The target is a transposase from Flavobacteriaceae, possibly a single domain of it. The site combines a largely hydrophobic helical stretch near its N-terminus with neighboring strands and loops that carry several charged side chains.

Target sequence: MELSLDLLRFILPELLVSHFTIASHEIEKGTLHLYFEEKKDTPREEKHRILIAHGFHKELVVQDFPLRGKNVYLHIKRRRWLDKTTGQAVHRNWDLVAQGTRMTVEFAAFLKVLSQYQD

The starting design is a helical minibinder of 80 residues: FSYQQLYNVMKELLSIVAREVEIKGGKDPREVAIYYDLKELVRMGEEGDKDFQREVEKFRARNQPYLYNLVTSAAIRENQ

Binder helices 1 and 3 form the interface, lying against target L3, L7, F10 and I11, and helix 3 continues toward target L32 and K70. All structures and binding outcomes here are predictions, with no experimental measurements behind them. Each mutant is made from, and compared with, the best design so far, called the template.

## Mutant 1: V9→F, V71→L

Binder V9 in helix 1 rests on target D6, L7 and F10, and V71 in helix 3 on target L3 and I11. The mutant ranks lower and is dropped. The phenylalanine keeps the same partners and the leucine adds target L7 and L8, but binder E12 loses its hydrogen bonds to target S4. The extra bulk may shift helix 1.

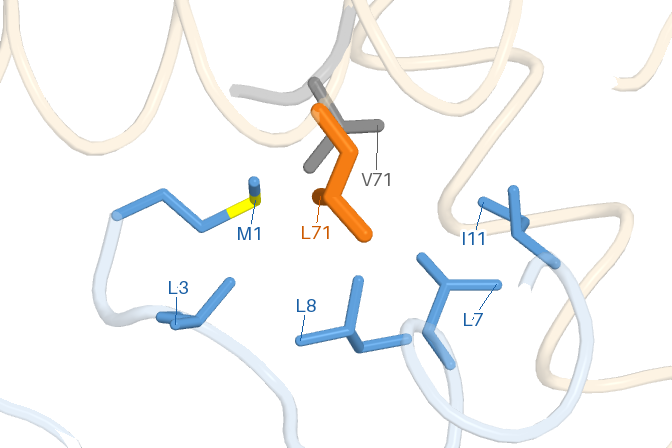
V71→L near target L3, L7, L8 and I11, with the old side chain gray, the new one orange and target residues blue. The close-ups each come from a single predicted structure, whose polar contacts are dashed; the text follows the consensus of the predictions, so the two can differ.

## Mutant 2: E12→S, Y68→L

Binder E12 hydrogen-bonds to target S4 and touches target L7, while Y68 lies against target I11 and L12. Computed binding is about unchanged, so the template stays. The serine has no stable partner, and the leucine meets target I11 and L67. The bonds to target S4 appear dispensable, unless the leucine compensates.

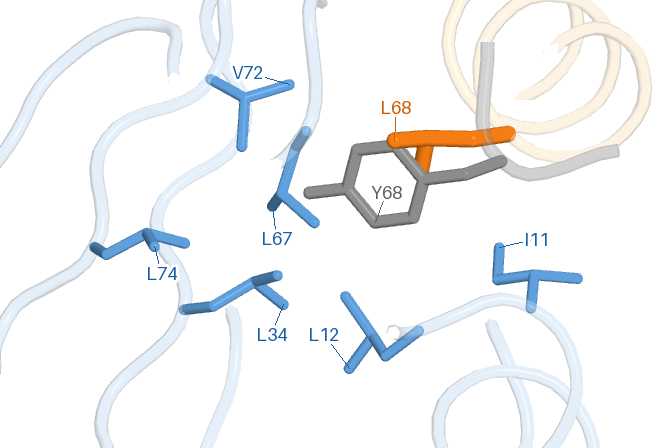
Y68→L among target I11, L12 and L67.

## Mutant 3: F1→M, P65→D, S73→D

Binder F1, in the terminal loop, contacts target D6, R9 and F10. In helix 3, P65 has no stable partner and S73 grazes target K70. This mutant ranks higher and becomes the template. D73 forms a salt bridge with target K70, D65 brushes target T104, and the methionine keeps only target D6. Charge pairing and removing a helical proline could both help, but no mutation is isolated.

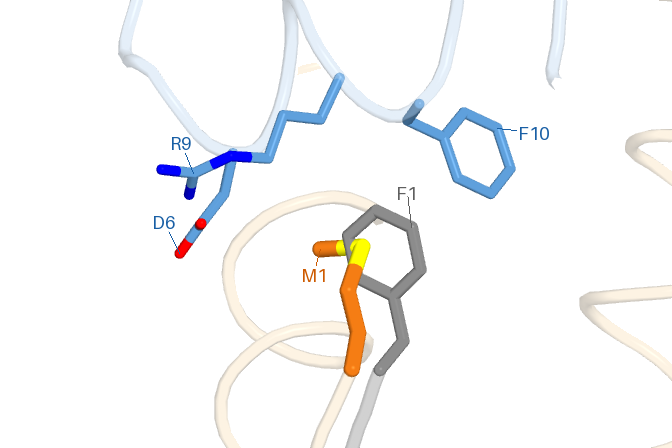
F1→M beside target D6, R9 and F10.

## Mutant 4: V9→F, Q64→T, T72→W

Binder V9 sits on the target helix, and Q64 hydrogen-bonds to the backbone of target L12. T72 touches target L32 and V72 and bonds to target K70. Computed binding goes down sharply, and the mutations are discarded. No reliable bound arrangement emerges, so crowding by the new aromatic rings is only a guess.

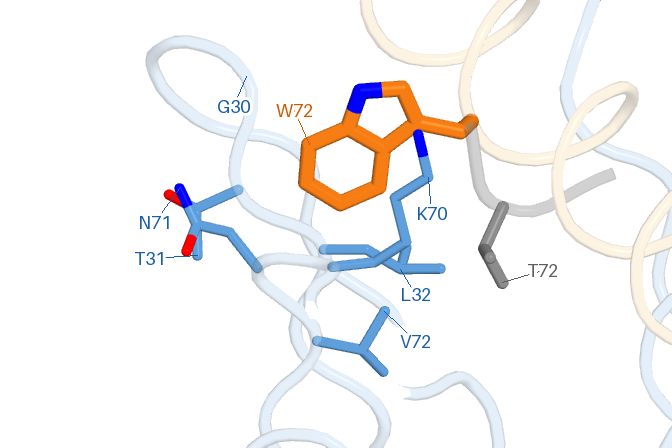
T72→W near target L32, K70 and V72.

## Mutant 5: L13→R, I76→V

Binder L13 in helix 1 contacts target L7, and I76 in helix 3 meets target G30 and N71. The mutant is expected to be a much weaker binder and is set aside. It cannot be placed on the target with confidence. A charge against hydrophobic target L7 is the likelier cause, though the shorter valine may contribute.

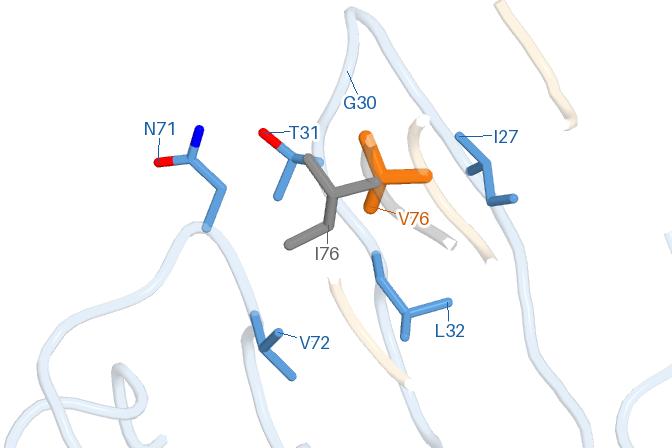
I76→V near target G30, L32 and N71.

## Mutant 6: D73→L, A75→Y

Binder D73 pairs with target K70, and A75 touches target L3. The ranking hardly moves, and the template is retained. The salt bridge disappears, while the tyrosine spreads over target M1, E2, L3, H25, I27 and L32. New packing may offset the lost charge pair, or neither may matter much.

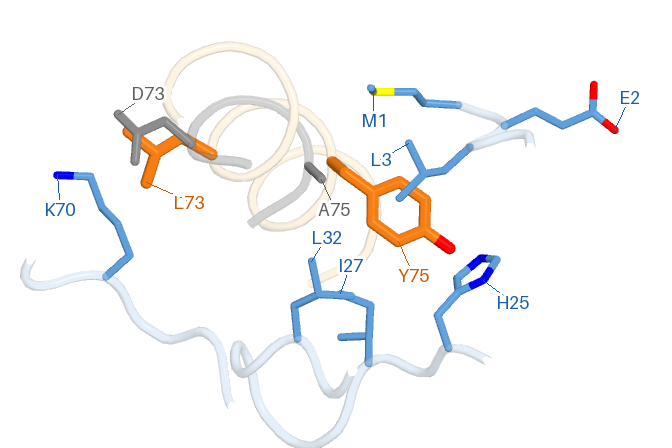
A75→Y and D73→L with target L3, H25, I27 and K70.

## Mutant 7: A61→R

Binder A61 lies in helix 3 without a lasting target contact. The mutation is computed to be neutral and is not kept. The arginine finds no partner either, probably because it faces away from the site.

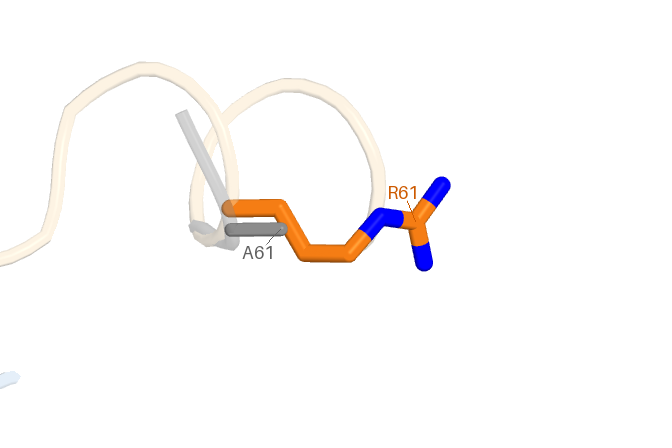
A61→R, with no target residue close enough to draw.

## Mutant 8: V56→E, E78→A

Toward opposite ends of helix 3, binder V56 touches target F10 and E78 touches target M1. The mutant ranks level with the template, which stays. Both replacements keep those partners, suggesting that these contacts need little more than some side-chain carbon.

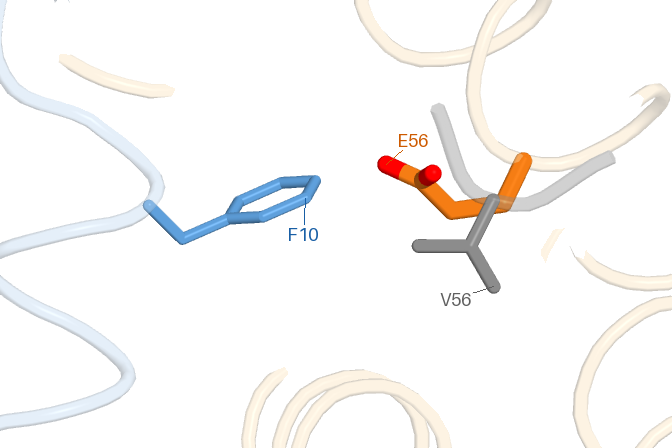
V56→E beside target F10.

## Mutant 9: D37→Q

Binder D37 belongs to helix 2, away from the interface. Computed binding holds steady, and the mutation is left behind. The glutamine is also out of the target's reach, so this charge seems unimportant.

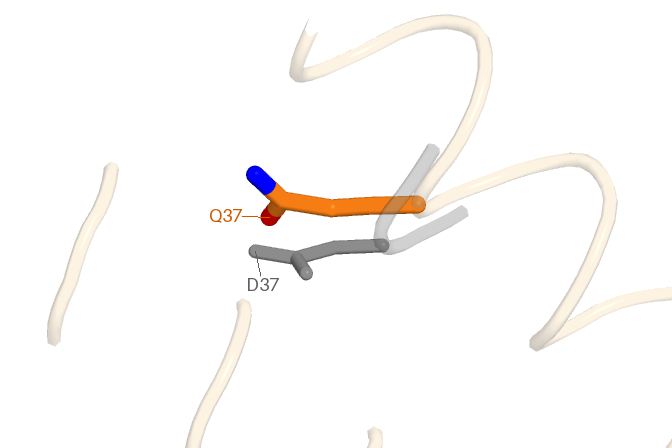
D37→Q, with no target residue in drawing range.

## Mutant 10: Q5→E, Y68→K

Binder Q5 touches target D6. In this template, Y68 lies on target L12, F65 and R68 and hydrogen-bonds to target D64. The pair is computed to be unfavorable and is dropped. The glutamate pairs with target R9 but sits near the like charge of target D6, and the lysine lands on target I11 and L67. Leucine was tolerated against those same hydrophobic residues, so the lysine's charge may be costly, as may repulsion at position 5.

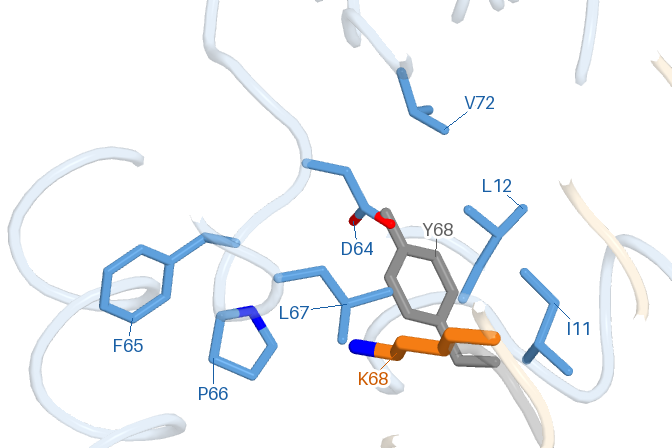
Y68→K among target I11, D64, F65 and L67.

## Mutant 11: E12→I

Binder E12 bonds to the side chain and backbone of target S4 and leans on target L7. Expected affinity is essentially the same, and the template stands. The isoleucine only skims target E2, S4 and L7, which again suggests that those hydrogen bonds add little.

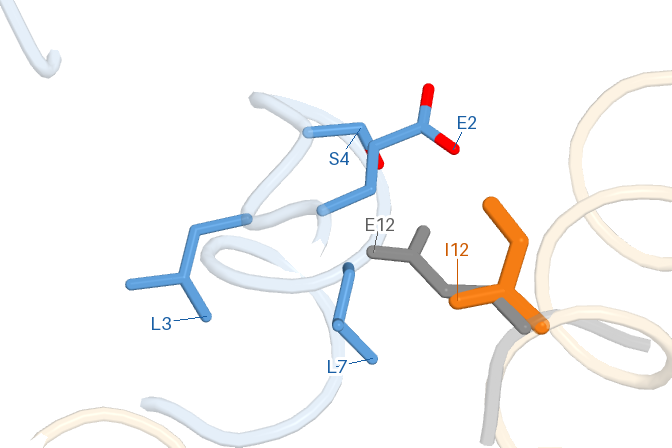
E12→I near target E2, S4 and L7.

## Mutant 12: L6→D, A33→E

Binder L6 in helix 1 contacts target F10, whereas A33 in helix 2 has no target partner. Computed binding goes up, and both mutations enter the template. Neither acid makes a stable target contact, though binder Q64 now rests against target I11. The contacts do not really explain the gain; longer-range electrostatics is one possibility.

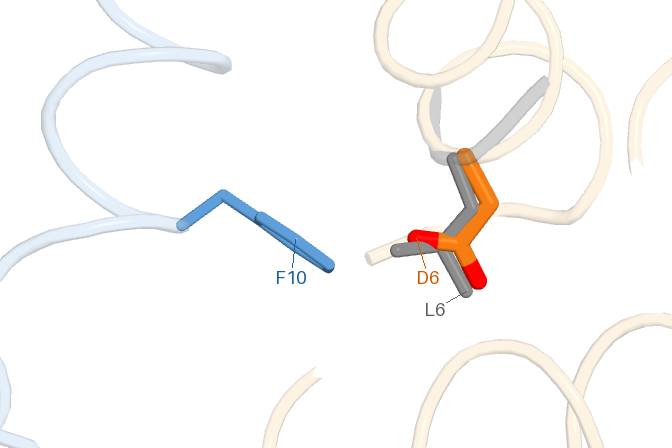
L6→D beside target F10.

## Mutant 13: N69→Y, A75→V, N79→Y

Along helix 3, binder N69 touches target K70 and A75 touches target L3. N79 meets target I27 and bonds to the backbone of target M1. Together the mutations are expected to reduce affinity, and none is kept. Y69 moves to target R68, V75 adds target I27, and Y79 adds packing against target M1. Binder Q64 loses its hold on target I11, and L13 on target F10, so the added bulk may disturb the central interface.

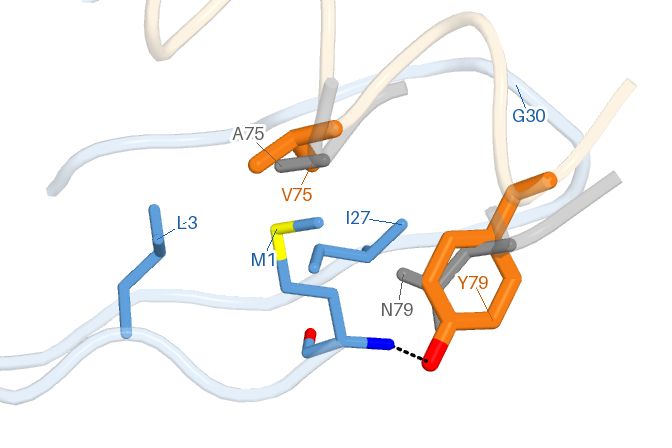
N79→Y and A75→V with target M1, L3, I27 and G30.

## Mutant 14: V56→E, L67→K, V71→A

Binder V56 contacts target F10, binder L67 grazes target F10 and I11, and V71 sits on target L3 and I11. The mutant ranks far lower and is discarded. Its placement on the target is uncertain. Since V56→E was tolerated in mutant 8, suspicion falls on a lysine beside the hydrophobic patch and a cavity left by alanine.

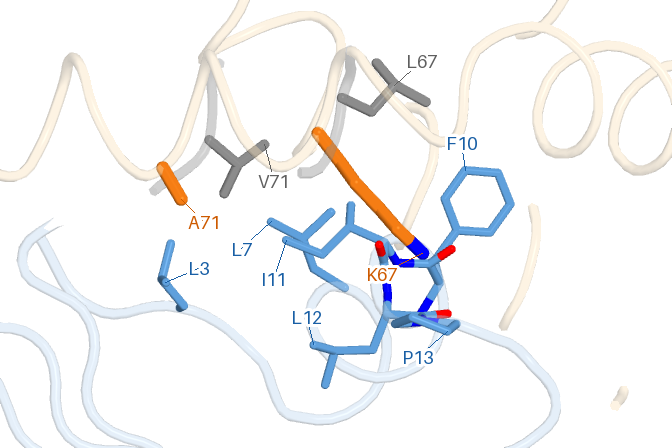
V71→A and L67→K laid onto the template's pose, near target L3, F10 and I11.

## Mutant 15: V9→L, N69→Y, V71→W

Binder V9 and V71 together cover target L3, D6, L7, F10 and I11, and N69 touches target K70. The combination is computed to be strongly unfavorable, leaving the template in place. L9 keeps its partners, Y69 meets target R68, and W71 adds target L7 and L8. However, binder F59, D65 and A75 lose target F10, R68 and L3, respectively. As in mutant 1, enlarging both valines may wedge the surfaces apart.

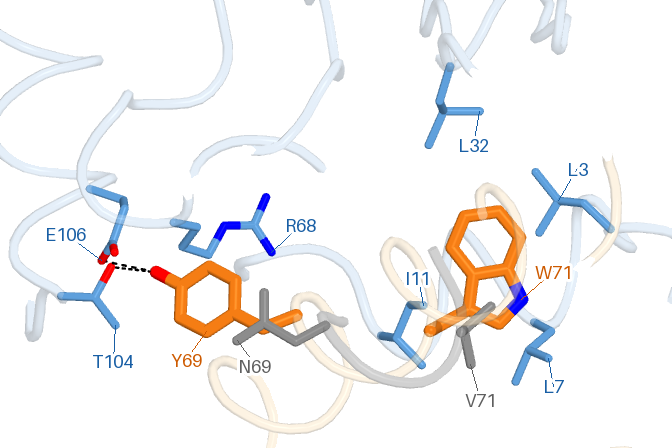
V71→W and N69→Y with target L3, L7, I11 and R68.

## Mutant 16: I16→L, F59→S

Binder I16 in helix 1 touches target M1, and F59 in helix 3 lies against target F10. Computed binding goes down steeply, and neither mutation is retained. The leucine keeps target M1, but the serine makes no stable contact, and binder E12 and R60 lose bonds to the target backbone. Loss of the aromatic packing is the more plausible cause.

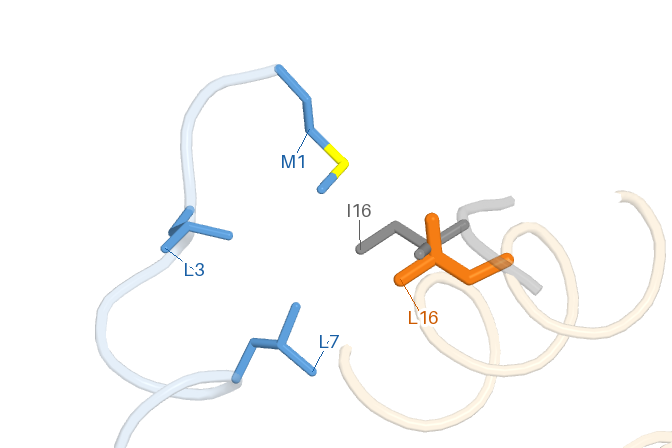
I16→L near target M1, L3 and L7.

## Mutant 17: R60→W, L67→V, E78→Y

Binder R60 hydrogen-bonds to the backbone of target R9, F10 and L12, rests on target F10 and pairs with target E14. Binder L67 grazes target F10 and I11, and E78 touches target M1. A much weaker binder is expected, so the template stays. The tryptophan contacts target F10 and I11 without any of those polar bonds, while contacts at the other mutated positions change little. Losing the arginine's network probably dominates.

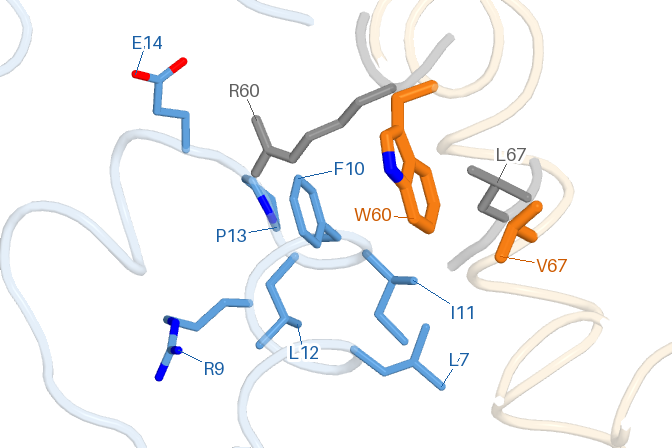
R60→W and L67→V with target R9, F10, I11, L12 and E14.

## Mutant 18: K24→Q

Binder K24 lies in helix 1, clear of the target. The mutation is expected to enhance affinity and joins the template. The glutamine makes no target contact either, and nothing at the interface accounts for the gain.

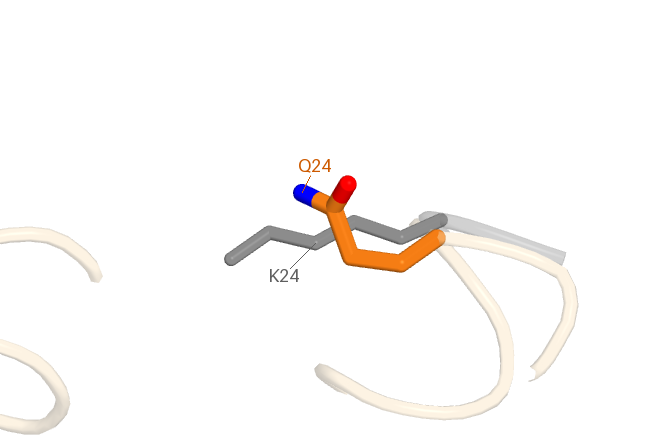
K24→Q, with no target residue near enough to show.

## Mutant 19: D65→E, N69→R

Binder D65 now forms a salt bridge with target R68, and N69 lightly touches target R68 and K70. The mutant ranks far lower and is not adopted. E65 trades the bridge for contact with target T104, close to acidic target E106. R69 pairs with target D64 but presses against basic target R68. Repulsion at either position may outweigh the new pairing.

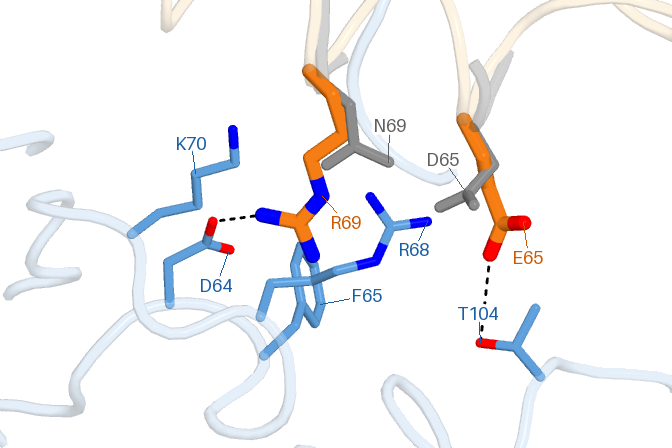
N69→R and D65→E with target D64, R68, K70 and T104.

## The resulting design

The best design is mutant 18, which ranks far higher than the start and carries F1→M, L6→D, K24→Q, A33→E, P65→D and S73→D.

Final sequence: MSYQQDYNVMKELLSIVAREVEIQGGKDPREVEIYYDLKELVRMGEEGDKDFQREVEKFRARNQDYLYNLVTDAAIRENQ

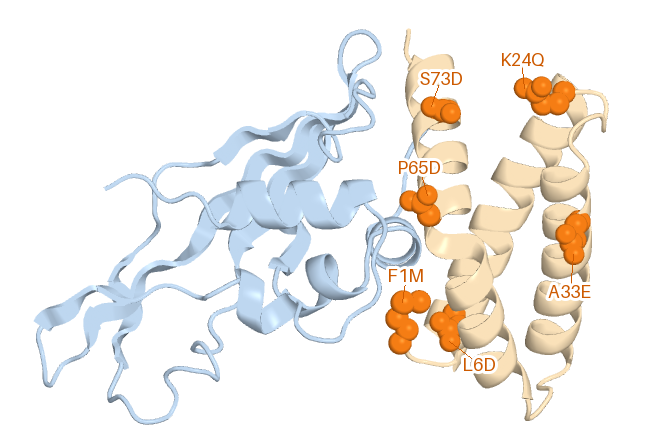
The final complex, with the target pale blue, the binder pale orange and side chains that differ from the start as orange spheres.

## What this target wants

The predictions favor a close hydrophobic fit over target L3, L7, F10 and I11. The binder supplies it with valines at 9 and 71, leucine at 13 and an aromatic ring at 59, while arginine at 60 holds the target backbone and target E14. Most of this evidence comes from combined mutations, so individual roles are inferred.

At the rim, the favored design pairs aspartates at 65 and 73 with target R68 and K70, although the latter bridge can go when tyrosine occupies 75. Binder position 68 accepts tyrosine or leucine, and 12, 56 and 78 appear tolerant. Every improvement also makes the binder more negative, a trend whose cause remains unproven.

The predictions argue against enlarging the paired valines, shrinking the side chains at 59 or 71, putting bulky residues at 69 or 72, and placing positive charges against the hydrophobic patch at 13, 67 or 68.